Minibinder design against a Sphingobacteriaceae lipoprotein

The target was a lipoprotein from Sphingobacteriaceae, possibly a single domain of it. Its site was mostly helical, with a connecting loop, and mixed hydrophobic patches with histidines and charged side chains. All structures and binding effects described here were computed, and none was measured.

Target sequence: MLTGTLWSCNNPRHAENKDVSDTSEAKNHQHGQASEKLVLNNGVKWRVDLSTNSNVRNLQEILKKSNNGSGQSLPAYKKTQEDLQHGIDKMIIECKMKGPDHEALHKWLEPLIAQVAELKQASTVPDAASALKAIDAQADLYNQYFEL

Starting sequence of the 94-residue binder: QNELLKKFYKFLRKREDEFFEEVKKRGKEMGIDDFSDDDIRKAIRFTRKYLEENLDSDDLSFSNLYMYLRKKGFPSELIDLLFYVASEYLSSLN

Backbone model:
Amino acid sequence: MLTGTLWSCNNPRHAENKDVSDTSEAKNHQHGQASEKLVLNNGVKWRVDLSTNSNVRNLQEILKKSNNGSGQSLPAYKKTQEDLQHGIDKMIIECKMKGPDHEALHKWLEPLIAQVAELKQASTVPDAASALKAIDAQADLYNQYFEL
Amino acid sequence: QNELLKKFYKFLRKREDEFFEEVKKRGKEMGIDDFSDDDIRKAIRFTRKYLEENLDSDDLSFSNLYMYLRKKGFPSELIDLLFYVASEYLSSLN
Repeated sequence: MLTGTLWSCNNPRHAENKDVSDTSEAKNHQHGQASEKLVLNNGVKWRVDLSTNSNVRNLQEILKKSNNGSGQSLPAYKKTQEDLQHGIDKMIIECKMKGPDHEALHKWLEPLIAQVAELKQASTVPDAASALKAIDAQADLYNQYFEL
Repeated sequence: QNELLKKFYKFLRKREDEFFEEVKKRGKEMGIDDFSDDDIRKAIRFTRKYLEENLDSDDLSFSNLYMYLRKKGFPSELIDLLFYVASEYLSSLN
């Protein structure tokens, strides 16, 4: 049977030091789908509905609080990851957008999902901090491409 | 943590056809009705498979289920419809 398809698999080469399980695929797009690049709608931002915008602002607020008041401990990063995961799940199940605006939103969202998964896998403070920095950048990208 | 996903699996085990009909009904109400019955049934069957395989995993989440279905080739609009129906319909049955 064996299709032991390990999606964690991408790299045997993370043997570097205990650096980590490497999750570098989050910094780049996934093979199959990641070739679809997020772009503006003919120079104009994509439109989101109020629910989506509110959910994204909540994620941005979680990140702001993490950056302003959290210590740099693994438990604090784990709490931030849990809050982000909950917020993303809420956004996904509440999404009612459709059409091209919806397609663009998901091109933004899917890298964010992967990055939050990387934060979950981080086992050291430096790796968690690096993952959170990527998440913060992706969350801020929303402001460049989307508006109510 | 993900009590709604556990409830979703229990419902699908016994009442998958009812969920299928509700997805079609809610999709039509929302204007999300471009998917064939076969596509909807396949997405539900893969959802059930994911839930069964991951029910006790720390990785059980709507985001991970979403990405699983995307890797299987399902369009994001269909996945969102399934999740909306799971959230709204199953919560209303309690």

The starting binder lay mainly against the target's Gln85 to Lys120 stretch, using its fourth and fifth helices. Each variant was compared with the parent sequence, meaning the best design up to that point. Swaps always refer to the binder.

With tyrosine 66 to phenylalanine and glutamate 77 to valine, predicted binding worsened. Tyr66, in helix 4, had hydrogen-bonded to the target's His106 and Glu110. Phenylalanine, lacking the hydroxyl, only rested against them and lost Ile113. In helix 5, Glu77 had lain against the target's Lys98 and His102, whereas valine just grazed His102. The binder also shifted, and either swap could have been responsible.

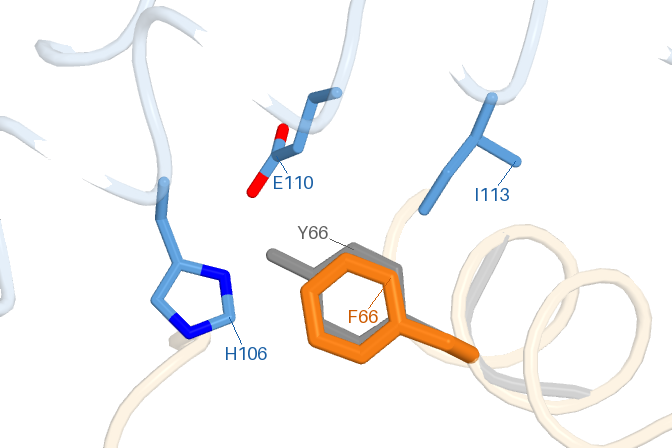
Tyrosine 66 to phenylalanine near target His106, Glu110 and Ile113, with the old binder overlaid on the new pose, the old side chain gray, the new one orange and target residues blue. In every panel, a dashed line is a polar contact in that particular model; the discussion ignores those that don't recur across predictions.

The serine 87 to asparagine variant showed essentially unchanged predicted binding. The longer side chain in helix 5 reached the target's Ile93, which serine had hardly met, but a polar amide probably gained little from a hydrocarbon surface. The parent sequence was kept.

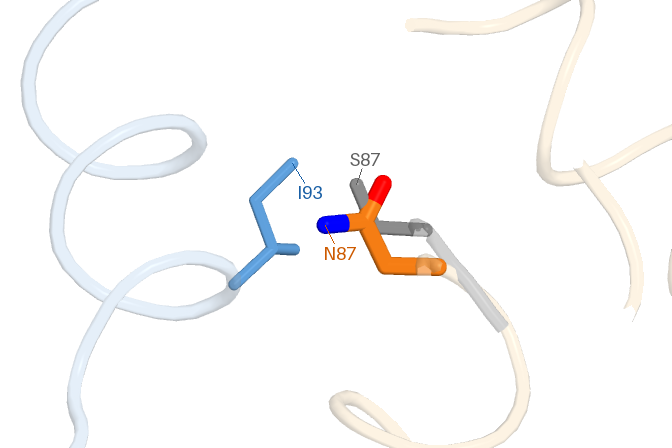
Serine 87 to asparagine beside target Ile93.

Binding was modelled for asparagine 2 to glutamine with glutamate 77 to arginine, which together hurt it. Neither residue at position 2 made lasting contact with the target. Arg77 formed a salt bridge with the target's Glu103 but left Lys98 and His102. The binder moved, and its Met30 lost a backbone hydrogen bond to Lys98. The new ion pair apparently did not make up for the looser hold on that loop.

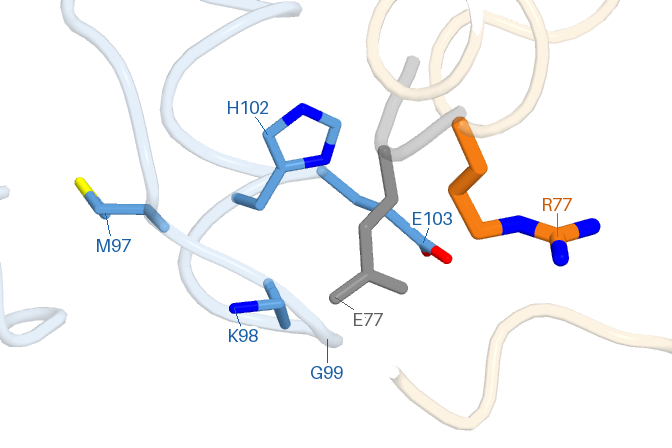
Glutamate 77 to arginine near target Lys98, His102 and Glu103.

In simulations of the complex, the variant with arginine 70 to lysine and tyrosine 84 to aspartate was predicted to bind less favorably than the parent sequence. Lys70, in helix 4, preserved the salt bridge to the target's Glu110. In helix 5, Asp84 traded the ring's packing on the target's Lys96 for a salt bridge, and the pose changed. Losing the broad aromatic surface was a plausible cost, though the swaps were not separated.

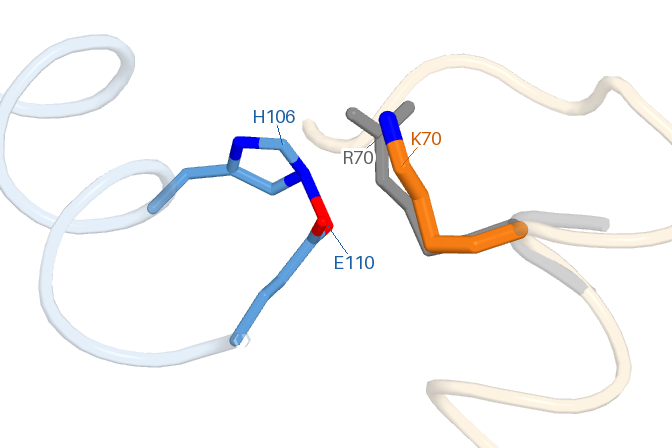
Arginine 70 to lysine near target His106 and Glu110.

With serine 63 to aspartate and aspartate 80 to phenylalanine, predicted binding worsened sharply, and the binder could not be placed reliably. Ser63, in helix 4, had hydrogen-bonded to the target's Gln85 and Asp89, and Asp80, in helix 5, to His102 and His106. A carboxylate beside Asp89 might have been repelled, and a bulky ring could not replace the bonds to the histidines, but neither explanation could be checked.

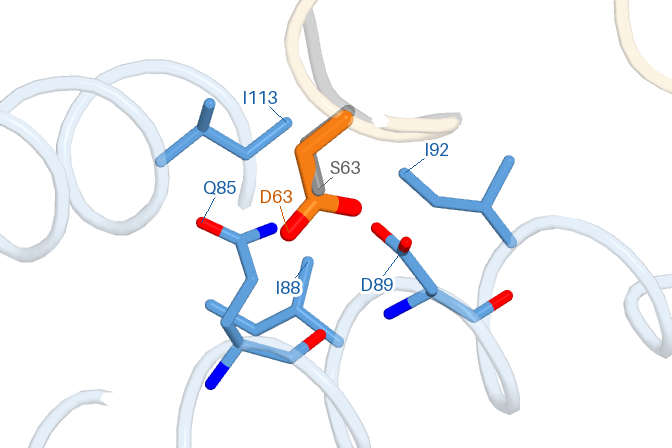
Serine 63 to aspartate, overlaid on the earlier pose, near target Gln85, Asp89 and Ile113.

The phenylalanine 83 to tyrosine variant showed poorer predicted binding. Both rings lay against the target's Ile92 from helix 5, so the contacts did not explain the loss. The added hydroxyl may have been unwelcome on this hydrophobic patch.

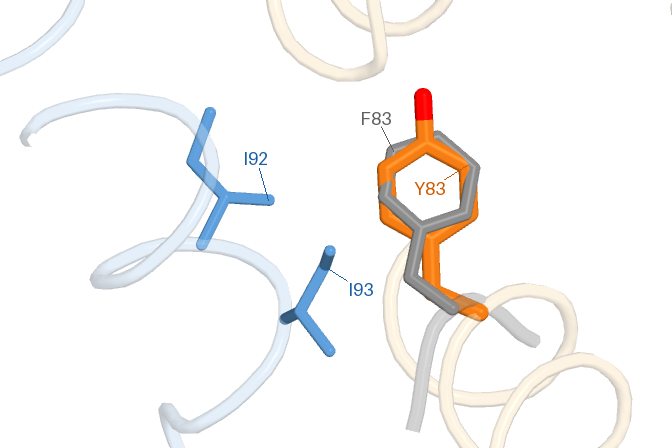
Phenylalanine 83 to tyrosine near target Ile92 and Ile93.

Binding was modelled for phenylalanine 62 to tyrosine with arginine 70 to lysine, which hurt it badly. Residue 62, in helix 4, still lay against the target's Asp89 and Ile93 with its backbone bonded to Asp89, and residue 70 still paired with Glu110. These unchanged contacts gave no reason for the drop, and neither swap was tested alone.

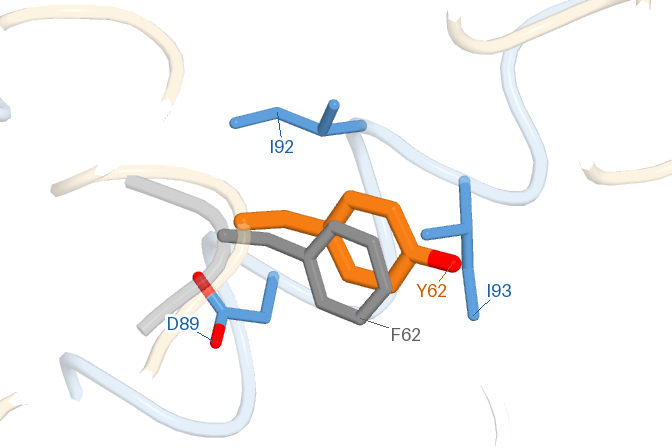
Phenylalanine 62 to tyrosine near target Asp89, Ile92 and Ile93.

In simulations, the variant with serine 76 to phenylalanine and serine 87 to asparagine was predicted to bind more favorably than the parent sequence. Ser76, in helix 5, had touched only the target's His106, while the ring spread across His102, Glu103 and His106. Asn87 again met Ile93. Since that swap had been neutral alone, the gain probably came from Phe76 covering more surface. Both swaps were carried forward.

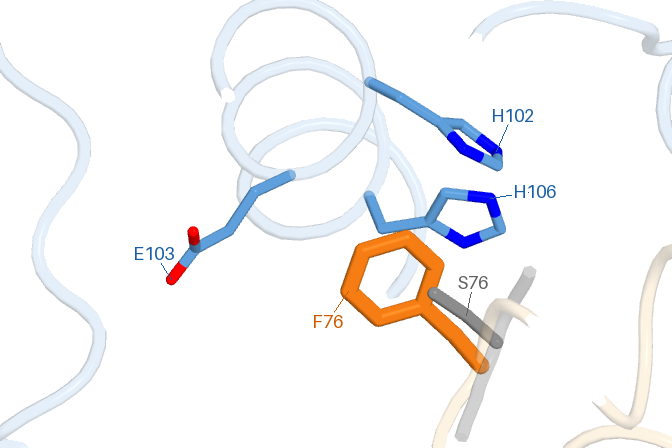
Serine 76 to phenylalanine against target His102, Glu103 and His106.

With aspartate 80 to serine, predicted binding improved. Serine kept the hydrogen bonds to the target's His102 and His106, though it no longer pressed against His102, and the binder repositioned. A small neutral hydroxyl may have served these histidines without the cost of partly burying a charge. This variant became the parent sequence.

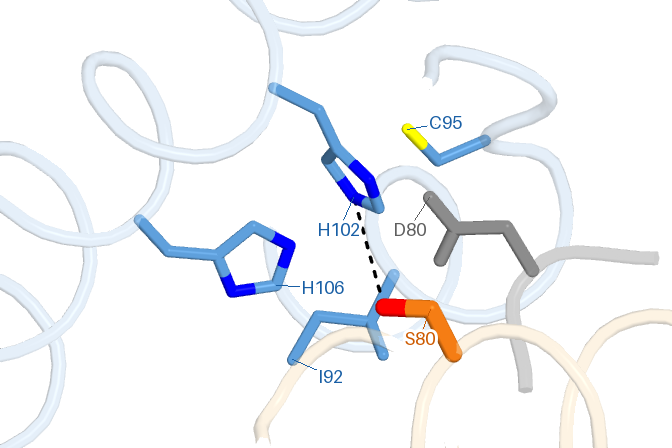
Aspartate 80 to serine near target His102 and His106.

The phenylalanine 35 to tyrosine variant showed about the same predicted binding. This loop position had no persistent target contact with either ring. The pose moved and the binder's Ile32 came off the target's Lys98, at no evident cost. The swap was not kept.

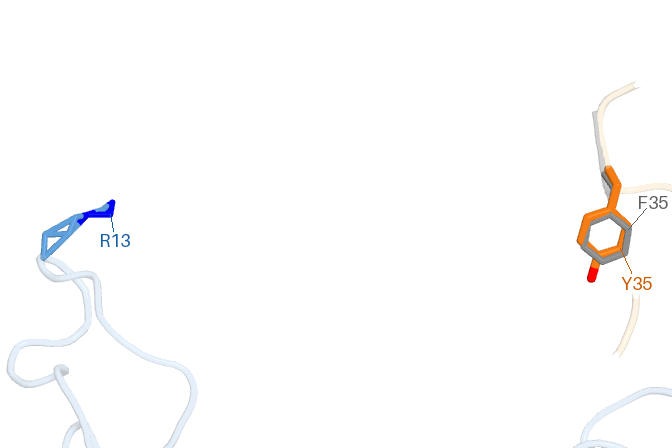
Phenylalanine 35 to tyrosine, with target Arg13 shown.

Binding was modelled for arginine 70 to glutamine with glycine 73 to tyrosine, which hurt it greatly. Arg70 had paired with the target's Glu110 and, in this parent, leaned on Trp7. Glutamine offered only a neutral hydrogen bond to Glu110. Gly73 had brushed the target's Pro12, but tyrosine found no stable partner and may have strained the binder's loop. In the shifted pose, the binder's Glu77 gained a bond to the backbone of the target's Gly99, which did not compensate.

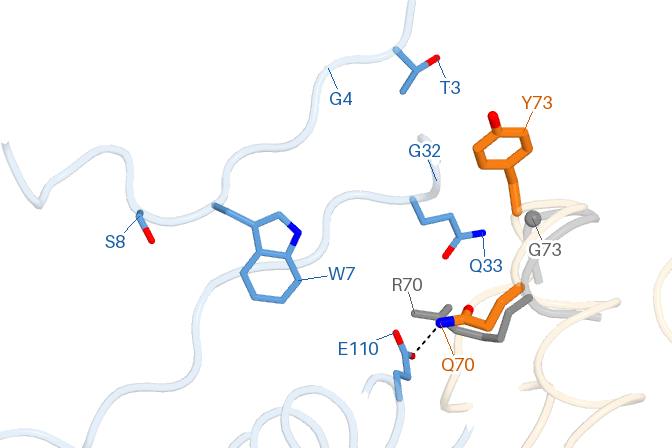
Arginine 70 to glutamine and glycine 73 to tyrosine, with target residues including Trp7 and Glu110.

In simulations, the variant with glutamine 1 to methionine and phenylalanine 83 to leucine was computed to bind more favorably than the parent sequence. Gln1 had hydrogen-bonded to the target's His86 and touched Asp89. Methionine gave up the hydrogen bonding but lay along His86, Asp89, Lys90 and Ile93, as suits a flexible nonpolar chain. Leu83 retained the target's Ile92 and released Ile93, and the pose adjusted. The credit could not be divided, and both swaps were carried forward.

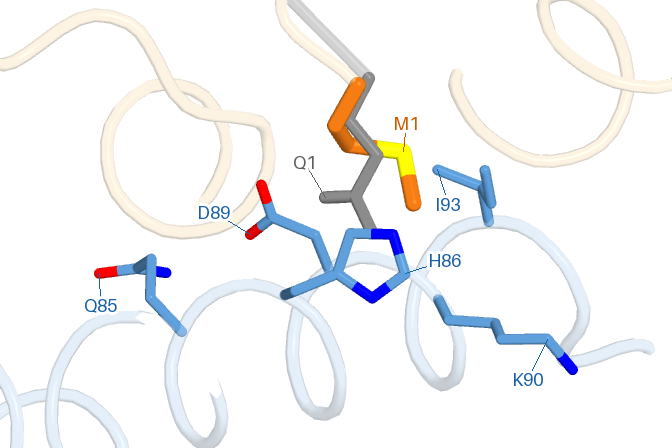
Glutamine 1 to methionine near target His86, Asp89, Lys90 and Ile93.

With leucine 83 to asparagine and tyrosine 84 to tryptophan, predicted binding worsened. Asn83 still touched the target's Ile92, but set a polar amide against it. Tyr84 had covered the target's Glu94 and Lys96, while the larger tryptophan met only Lys96. Either change could have weakened the fit.

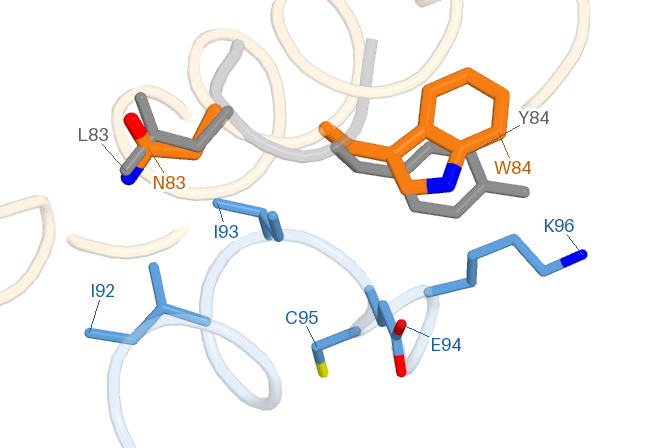
Leucine 83 to asparagine and tyrosine 84 to tryptophan near target Ile92, Glu94 and Lys96.

The arginine 70 to glutamine variant showed poorer predicted binding. The salt bridge and packing at the target's Glu110 were again reduced to a hydrogen bond. The binder's Glu77 gained bonds to the target's Gly99 backbone and His102, while its Ser61 left Gln85. Tested alone, this swap suggested that arginine's charge and reach mattered opposite Glu110.

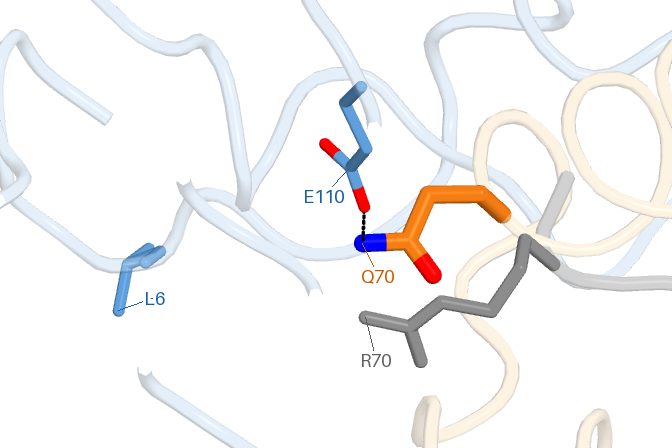
Arginine 70 to glutamine, with target Leu6 and Glu110.

Binding was modelled for tyrosine 84 to glutamate, which hurt it severely. Glutamate abandoned the target's Glu94 and Lys96 for a salt bridge with Lys98, and the binder shifted. Its Met30 slid from Lys96 to Lys98 and lost its backbone hydrogen bond there, and its Ser80 lost the bond to His102. As with aspartate earlier, an ion pair seemed a poor substitute for the tyrosine ring, which may have steadied neighboring contacts.

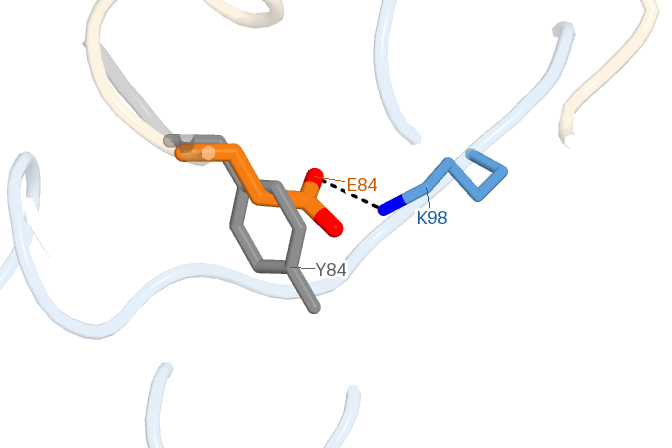
Tyrosine 84 to glutamate near target Lys98, with the old binder overlaid on the new pose.

In simulations, the variant with methionine 1 to tyrosine and tyrosine 66 to phenylalanine was predicted to bind less favorably than the parent sequence. Tyr1 covered the same target residues as methionine. Phe66 again lost the hydrogen bonds to the target's His106 and Glu110, and touched Ile92 instead of Ile113, while the binder's Ser61 left Gln85. Both variants carrying Phe66 fared worse, pointing to the hydroxyl, although it was never removed in isolation.

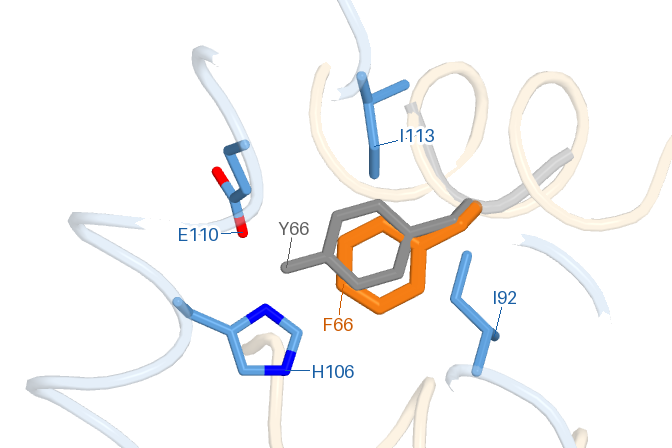
Tyrosine 66 to phenylalanine near target Ile92, His106, Glu110 and Ile113.

The best design overall carried Met1, Phe76, Ser80, Leu83 and Asn87. It was predicted to bind far better than the starting sequence, with a confidently modelled interface.

Final sequence: MNELLKKFYKFLRKREDEFFEEVKKRGKEMGIDDFSDDDIRKAIRFTRKYLEENLDSDDLSFSNLYMYLRKKGFPFELISLLLYVANEYLSSLN

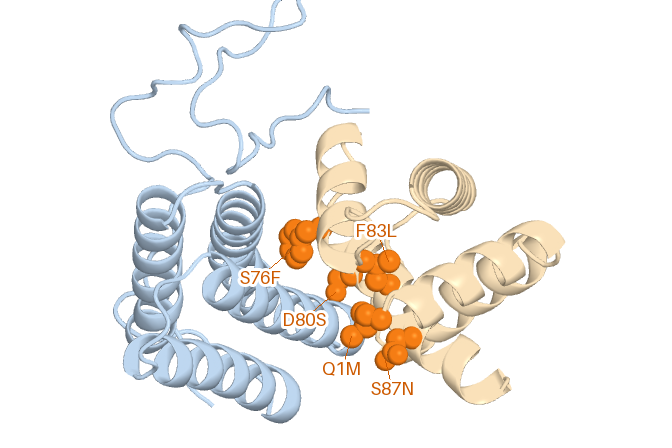
The final complex, with the target pale blue, the binder pale orange and side chains that differ from the start as orange spheres.

The predictions favored a binder that gripped this target with helices 4 and 5. On helix 4, that meant Phe62 against the target's Asp89 and Ile93, a small hydrogen-bonding Ser63 at Gln85 and Asp89, the Tyr66 hydroxyl at His106 and Glu110, and Arg70 paired with Glu110. On helix 5, they favored an aromatic residue at 76 over the target's His102, Glu103 and His106, a small neutral polar residue at 80, a nonpolar one at 83 against Ile92, and tyrosine at 84 along Glu94 and Lys96. At the edges, the binder's Met1 covered the target's His86 to Ile93 surface, Met30 held the Lys98 loop, and Asp59 paired with Lys120.

The predictions argued most directly against an acidic residue at 84, glutamine at 70 and an added hydroxyl at 83. Evidence against changing 62, 63, 66 or 77 came only from paired swaps. Every variant that gave up existing packing for a new salt bridge was predicted to bind worse.